Designing a Minibinder for a TIGR03066 Family Protein

A phenylalanine sits on a strand of our target, a TIGR03066 family protein from Gemmataceae, sharing its surface with a second phenylalanine and several arginines and lysines. Facing it is a 65-residue minibinder with two helices joined by a loop. Structures and binding changes alike are computed here, never measured.

The target sequence, possibly a single domain, is: MKRFAAVVIALAVVGIARAEEKANPTGTWKWTTEFGGKKRETTLKLKLEGDKLTGSMPGRQNTETKIENGTFKNGEVSFTVTREFQGNKVTSKYTAKITGDTMKGTIETERDGKTQKRDFEAKRATD

The starting binder is: PSQEELEAEYRQLLQEFQNFVQRNAKRVQAVLNGEEGEDADSQDFFEMLRTMYQQVEDAAEKLQQ

Modelled complex:
């Protein structure tokens, strides 16, 4: 009895895990993409409801592109965005680590079986 | 892939990009002038344009190696 109780107490004292409570994907995130010498800001709105990550990239005229397959595990968000234009389809997979007000990761974009990967760093917007 | 295959890929991607630009000349001009639409259609167009351009750039880079 005493040996079992001591082991249980020692395990309870050692088990401290607070990392997941600091990373919060819910919010508005912004980053810049450059093309043709011009910078374009992307806005991403994310919401974590239980284990389900949802969100969208809103536009000005009440339009938005919704994310798909959103997850949040171990401080990392993952989701997919699919875009179509004139019979062309582009799929982008986002994978990023959240640290406070910074989301840093990669975007893997596929079109016609060709894949490209780029880095991105988003900041939490104050609104 | 052979040098011939890399050249064929580059020419195909460049042709596709040029055709896309010609079909969408006004929208491309707006992007290059910083006259962005912020609706979803404008974002879809921008991402498509950027992706096709990058594929041409990547193919060109492979030819130089």
């Amino acid at each position: 009895m005493k040996r079992f109780a001591a082991v249980v107490i020692a395990l309870a004292v050692v088990g401290i895990a607070r990392a997941e409570e600091k990373a919060n994907p819910t919010g508005t995130w912004k980053w810049t993409t450059e093309f043709g010498g011009k910078k374009r800001e992307t806005t991403l709105k994310l919401k974590l409801e239980g284990d389900k990550l949802t969100g969208s990239m809103p536009g000005r005229q009440n339009t938005e592109t919704k994310i798909e397959n959103g997850t949040f595990k171990n401080g990392e968000v993952s989701f997919t965005v699919t875009r179509e234009f004139q019979g062309n389809k582009v799929t982008s997979k986002y994978t990023a680590k959240i640290t406070g007000d910074t989301m840093k990761g990669t975007i893997e974009t596929e079109r016609d079986g060709k894949t490209q990967k780029r880095d991105f760093e988003a900041k939490r917007a104050t609104d | 892939p052979s040098q011939e295959e890399l050249e064929a890929e580059y020419r195909q991607l460049l042709q596709e990009f040029q055709n896309f630009v010609q079909r969408n000349a006004k929208r491309v001009q707006a992007v290059l002038n910083g006259e962005e639409g912020e609706d979803a259609d404008s974002q879809d167009f921008f991402e498509m344009l950027r992706t096709m351009y990058q594929q041409v750039e990547d193919a060109a880079e492979k030819l130089q190696q």

Each design mutates the best binder so far, which we call the parent.

Do E9K and E16N, both in the first helix, damage binding? They do; predicted binding suffers badly, and the binder can no longer be placed reliably. In the parent, E9 lies against the target's K114 and E16 forms a salt bridge with its R111. Putting lysine beside lysine while removing that bridge plausibly spoils the charge match.

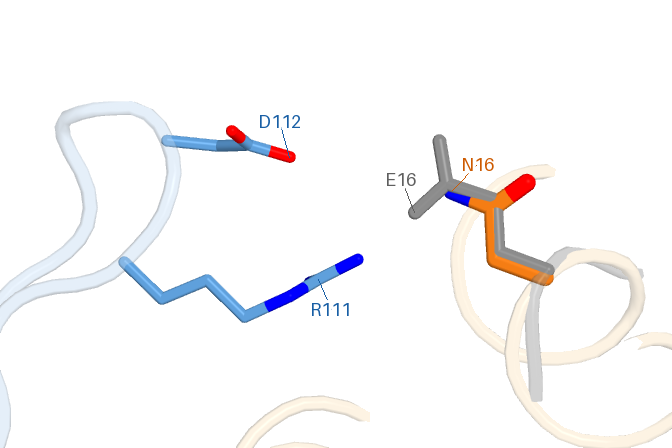
E16N laid onto the parent's pose near the target's R111 and D112, with the old side chain gray, the new one orange and target residues blue. In every panel, a dashed line is a polar contact in that particular model; the text counts only contacts that most of the models share.

Does the design with E38A and L49H outperform the parent? No, it is predicted to underperform by far, with no trustworthy pose. The parent's loop residue E38 pairs with the target's R60 through both charge and backbone, while L49, in the second helix, rests on the target's F35. Alanine cannot form the salt bridge and histidine is more polar than leucine, so either could be responsible.

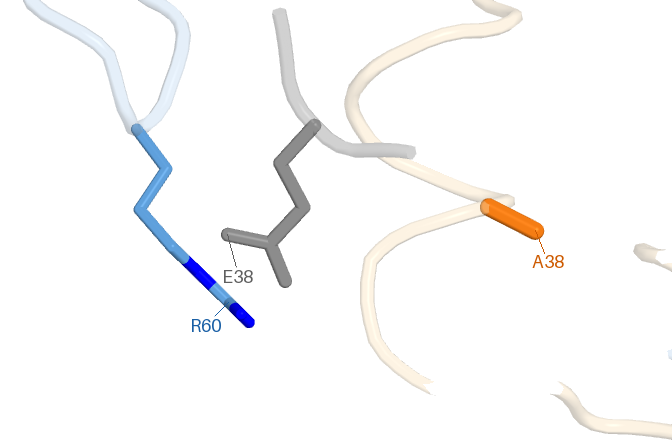
E38A laid onto the parent's pose beside the target's R60.

How does a design with E38F, D39N and D58Q bind? Much more weakly, the prediction says, and its position is uncertain. The parent's D39 touches the target's T63, and D58, in the second helix, hydrogen-bonds to the target's Q116. Three acids disappear, including the partner of R60, which probably matters against so basic a surface.

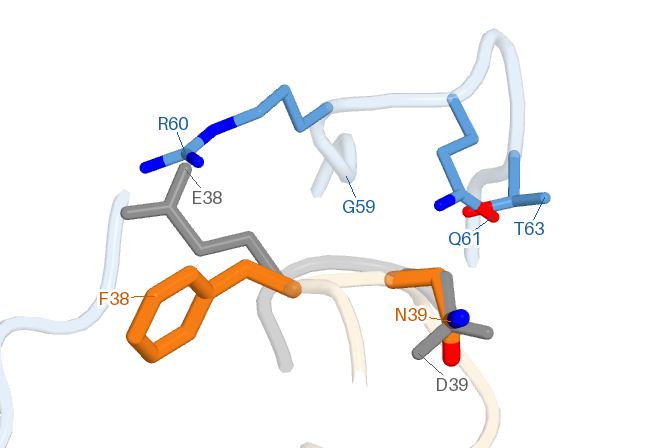
E38F and D39N laid onto the parent's pose near the target's G59, R60, Q61 and T63.

With E38L and E47Y, does binding drop? Yes, computed binding drops steeply, leaving no dependable pose. In the parent's second helix, E47 lies along the target's R83 and forms a salt bridge with its R118. Leucine and tyrosine can lean on an arginine, but neither balances its charge, so both mutations give up an ion pair.

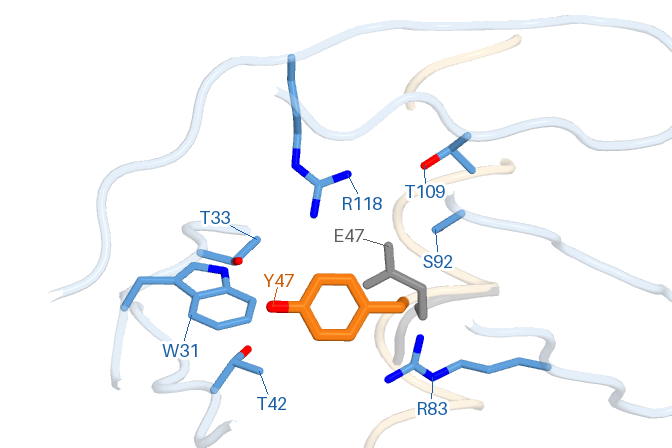
E47Y laid onto the parent's pose among target residues including R83, T109 and R118.

Can you tell me whether E38L with L49R makes the binder less sticky? Yes, far less sticky in the prediction, and again hard to place. Besides removing the acid at the target's R60, this puts a positive charge where leucine met the target's F35. Every design lacking that acid has carried other mutations too, so its importance remains an inference.

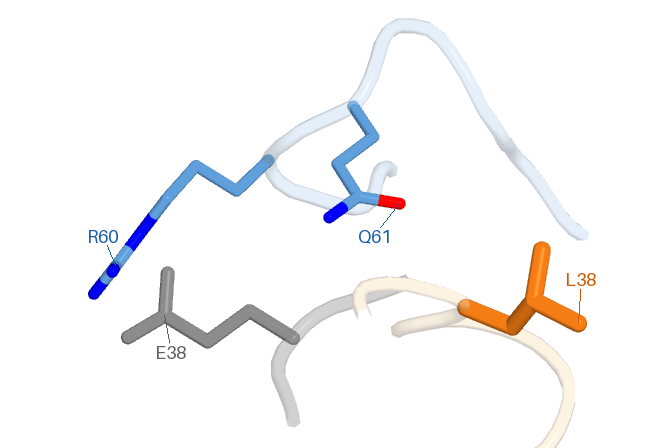
E38L laid onto the parent's pose beside the target's R60 and Q61.

Do F46Y and Q55S, in the second helix, damage binding? They do; predicted binding suffers. The binder's F46 nestles among the target's T33, F35 and R40; tyrosine adds a hydrogen bond to the F35 backbone but leaves T33. The binder's Q55 hydrogen-bonds to the target's R111 and touches K114, whereas the shorter serine bonds to Q116 instead. The new bonds apparently do not repay what is lost.

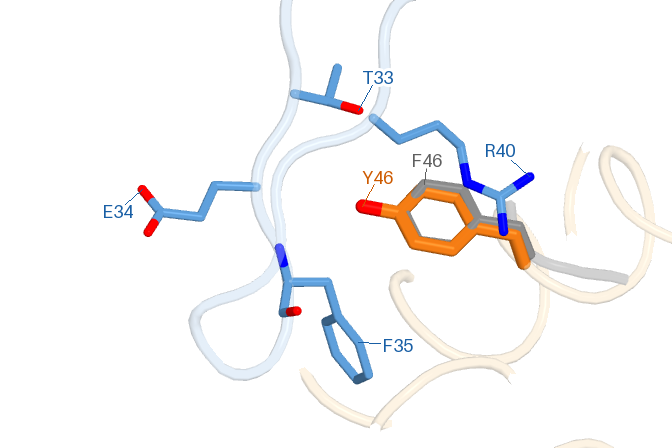
F46Y beside the target's T33, E34, F35 and R40.

Does the design with N33E and E38D outperform the parent? Yes, it is predicted to outperform it. Binder position 33, in the first helix, only grazes the target's K38 before and after. D38 keeps the salt bridge to the target's R60, though the backbone bond goes, and the binder's Q43 gains a hydrogen bond to the target's R83. A shorter acid or the extra negative charge may help. Both mutations enter the parent.

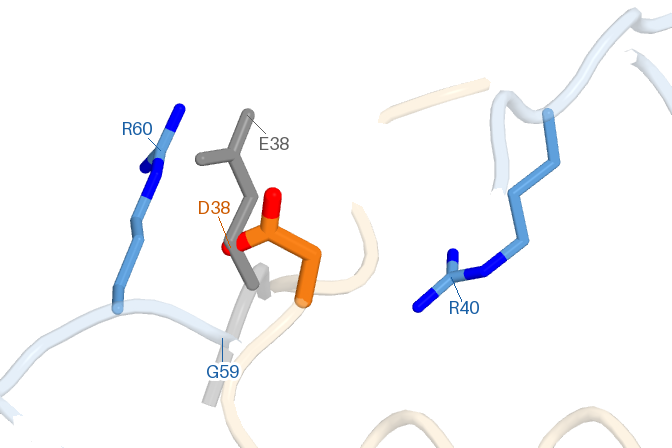
E38D near the target's R40, G59 and R60.

How does a design with L13H, D39K and M48W bind? It is expected to bind far more weakly, and no reliable pose emerges. The parent's L13 leans on the target's K114, D39 skims the region around its R60, and M48 fits against its F85, N88, K89 and V90. Tryptophan may crowd that patch and lysine may repel R60, while histidine offers K114 a less greasy surface.

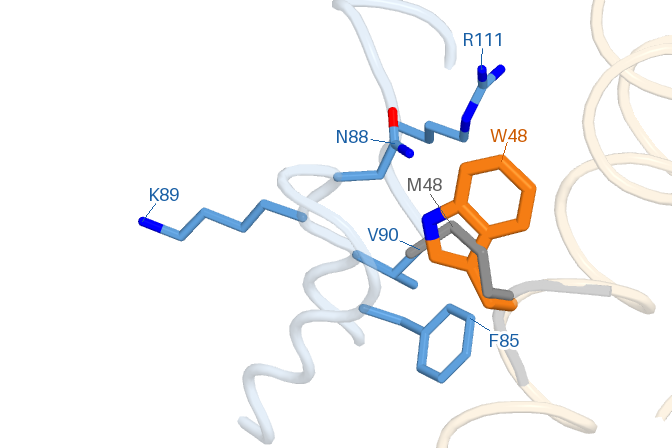
M48W laid onto the parent's pose near the target's F85, N88, K89, V90 and R111.

With L13I and N24R in the first helix, does binding drop? Yes, predicted binding drops sharply. Isoleucine still touches the target's K114, and arginine keeps the hydrogen bond to its Q86 while also reaching F85. Elsewhere, the binder's E9, V31 and Q43 lose contacts with the target's K114, F35 and R83, respectively. The mutated residues' own contacts do not explain so large a fall.

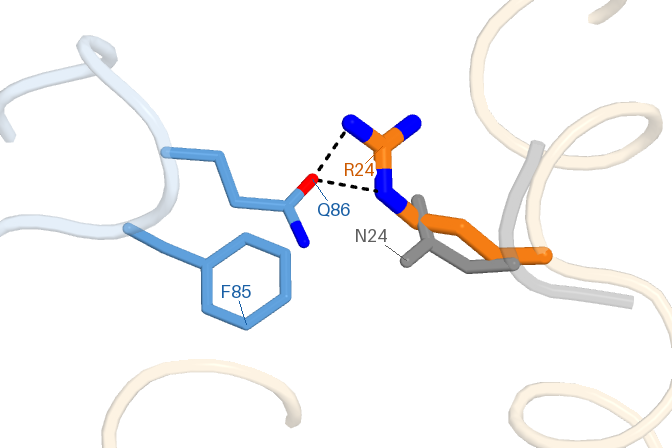
N24R beside the target's F85 and Q86.

Do V31A and L32F, also in the first helix, leave the binder less sticky? Yes, less sticky as modelled. Alanine gives up valine's contact with the target's F35, while phenylalanine settles against the target's F35, G36 and K38, which leucine only brushed. The binder's Q43 also loses its hydrogen bonds, and F46 leaves the target's T33. Moving the bulk along by one residue may unsettle the second helix.

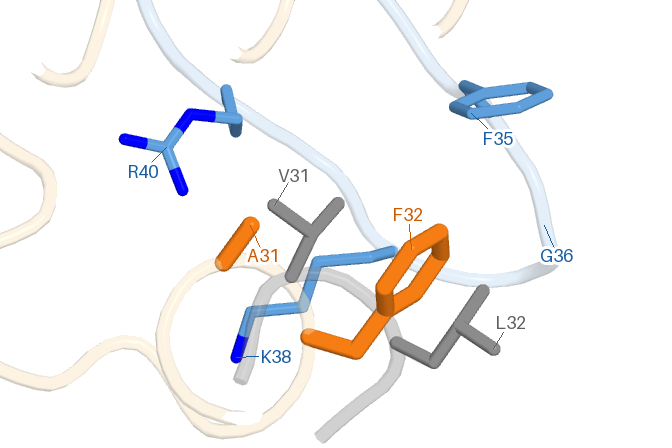
L32F and V31A near the target's F35, G36, K38 and R40.

Do E36K, Q43E and F45Y damage binding? They do; computed binding suffers. In the second helix, E43 trades bonds to the target's P58 backbone and R83 for a salt bridge with R40 and a bond to T42, while Y45 stays on the target's F85. In the loop, K36 finds no steady partner, G37 releases the target's R40, and D38 releases its R60. A lysine near those arginines may be pushing the loop away.

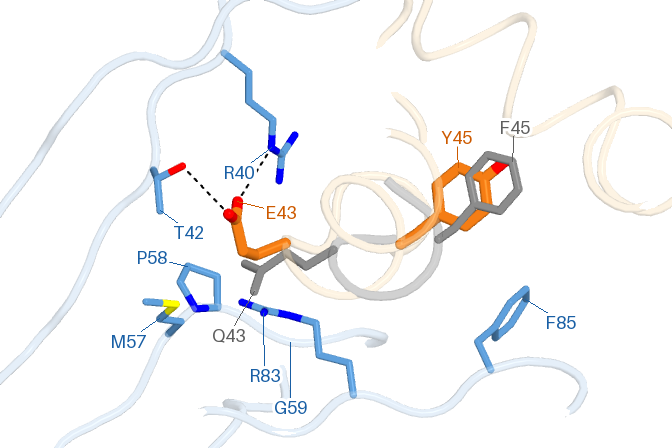
Q43E and F45Y among target residues including R40, T42, P58, R83 and F85.

Does the design with D38E and E47H outperform the parent? No, it is predicted to fall far behind, with its pose unresolved. D38E merely restores the starting glutamate, which could pair with the target's R60. Suspicion therefore falls more on histidine, which is mostly neutral and a poor substitute for E47 between the target's R83 and R118.

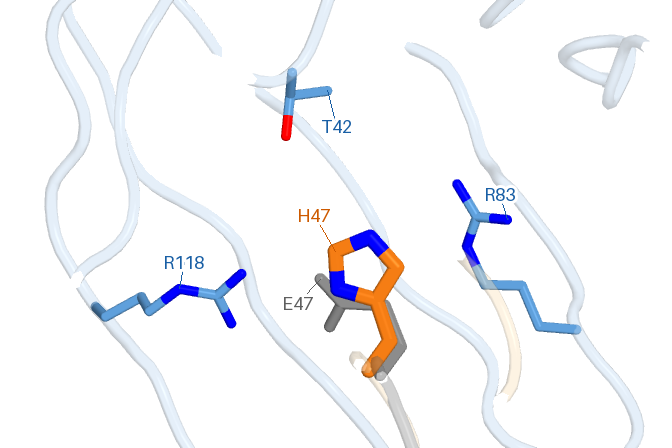
E47H laid onto the parent's pose near the target's T42, R83 and R118.

How does a design with A40Y and T51L, both in the second helix, bind? Much more weakly, by prediction. Leucine keeps threonine's contacts with the target's V90, T109 and R111. Tyrosine, however, loses alanine's backbone hydrogen bond to the target's T63 and finds no lasting replacement, and the binder's V31, G37 and Q43 also lose contacts. Extra bulk at either site may shift the binder.

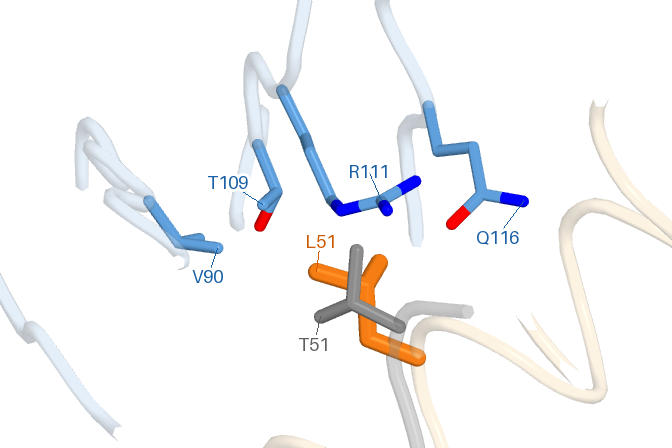
T51L near the target's V90, T109, R111 and Q116.

With E9D and Q43E, does binding drop? No, predicted binding climbs. D9 turns a simple touch on the target's K114 into a salt bridge. E43 leaves the target's P58 and R83 to form salt bridges with R40 and R60, as does the binder's E36, although G37 and A40 lose backbone bonds. Q43E accompanied a loss alongside E36K and F45Y, so its company seems to matter. Both mutations carry forward.

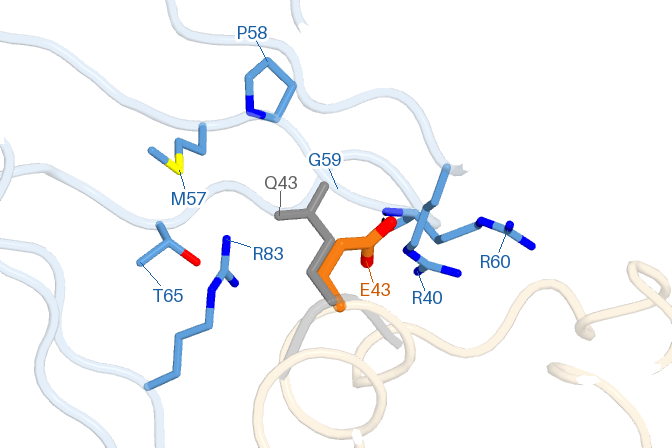
Q43E among target residues including R40, P58, G59, R60 and R83.

Would you expect F20K, E43Q and D44E to make the binder less sticky? They do, far less sticky in the prediction, with no credible pose. The parent's F20, in the first helix, rests on the target's F85, as does D44, which also forms a salt bridge with the target's R83. Since E43Q restores a previously workable residue, the lost aromatic ring and the lengthened acid are likelier causes.

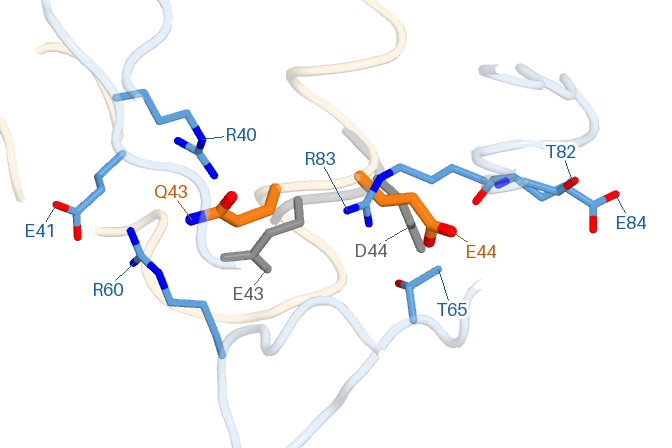
E43Q and D44E laid onto the parent's pose near target residues including R40, R60 and R83.

Do E43T and D44E damage binding? They do; predicted binding suffers heavily, and placement is again unreliable. Threonine cannot reproduce E43's salt bridges to the target's R40 and R60. D44E keeps its charge but appears in another large loss, hinting that the spot beside the target's R83 and F85 prefers a short acid, though the mutation is never tested alone.

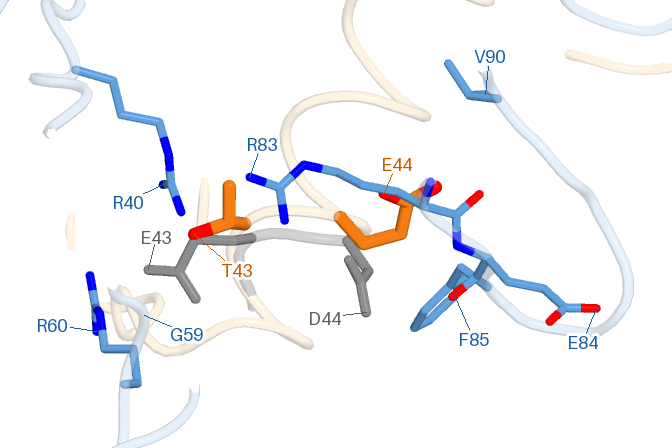
D44E and E43T laid onto the parent's pose near target residues including R40, R60, R83 and F85.

Does the design with F46Q, E47Q and D58Y outperform the parent? No, it is computed to do far worse and cannot be positioned with confidence. It removes the ring lying against the target's F35 and R40, the acid paired with its R118, and the aspartate bonded to its Q116. Any of these losses along the second helix could contribute.

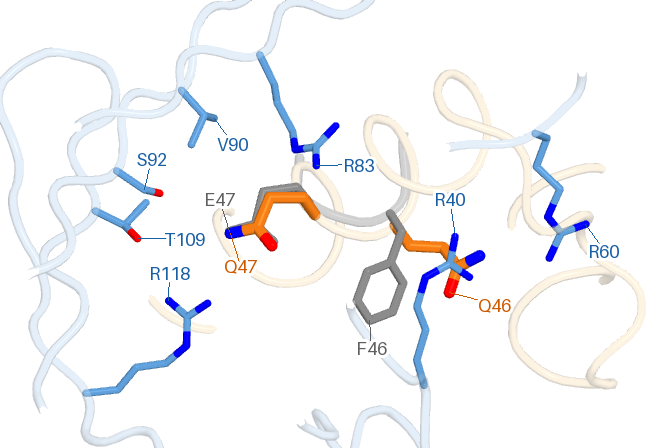
E47Q and F46Q laid onto the parent's pose near target residues including R40, R83 and R118.

How does a design with R23K and L49M bind? It is predicted to bind more weakly than the parent. In the first helix, R23 hydrogen-bonds to the target's Q86, which the shorter lysine hardly reaches. Methionine keeps leucine's contact with the target's F35. The missing hydrogen bond is a plausible cause, though smaller contacts also rearrange elsewhere.

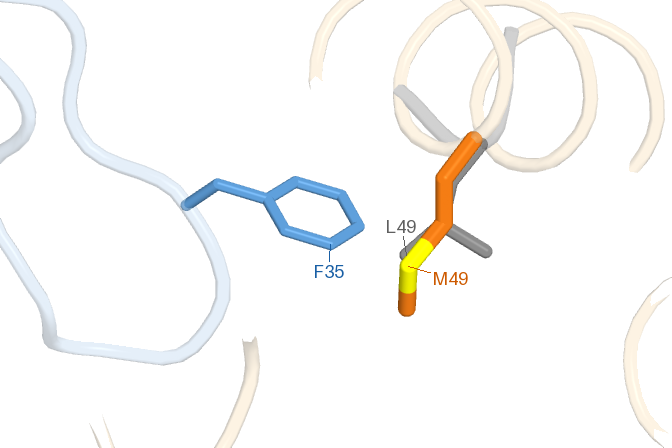
L49M beside the target's F35.

With E36L, E43Q and M48V, does binding drop? No, modelled binding climbs. L36 gives up salt bridges to the target's R40 and R60, but lies against R40 and bonds to it through the backbone; the binder's G37 and D38 now engage R40 too. Q43 exchanges its salt bridges for hydrogen bonds to the target's P58 backbone and R83. V48 keeps the target's F85 and N88 while releasing K89 and V90. A better-seated loop may outweigh the lost charges, and all three mutations are kept.

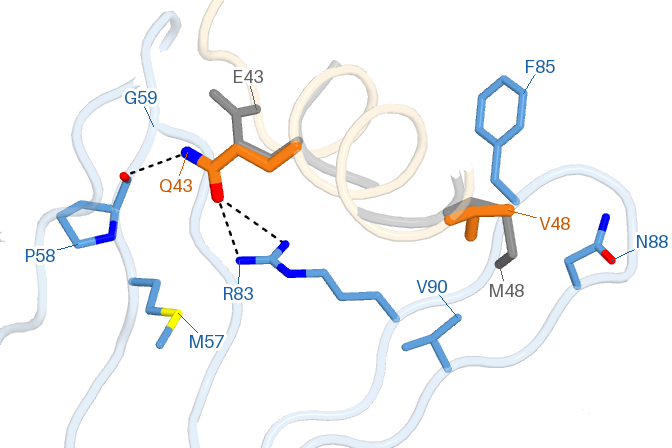
E43Q and M48V near target residues including P58, R83, F85 and N88.

That design is the best overall, with a confidently modelled interface and predicted binding far better than at the start. It carries E9D, N33E, E36L, E38D and M48V, with position 43 back to glutamine.

Its sequence is: PSQEELEADYRQLLQEFQNFVQRNAKRVQAVLEGELGDDADSQDFFEVLRTMYQQVEDAAEKLQQ

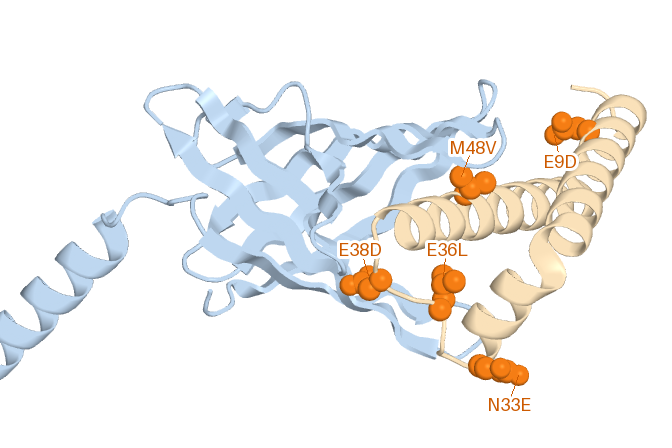
The final complex, with the target pale blue, the binder pale orange and side chains that differ from the start as orange spheres.

So what does this target want? The predictions favor nonpolar cover for its two phenylalanines: the binder's F20, F45 and V48 on F85, and V31, F46, L49 and Y53 on F35. Around these, they favor binder acids facing target bases: D9 at K114, E16 at R111, D38 at R40 and R60, a short D44 at R83, and E47 at R118. They also favor polar side chains that reach their partners, with the binder's R23 and N24 bonding to Q86 and its Q55 to R111.

More acid is not always predicted to help, since the best design has leucine at binder position 36 and glutamine at 43. The predictions discourage new positive charges, removing the acids at binder positions 38 and 47, and added bulk at 40, 48 or 51. Because every design combines mutations, each single-position preference remains an inference.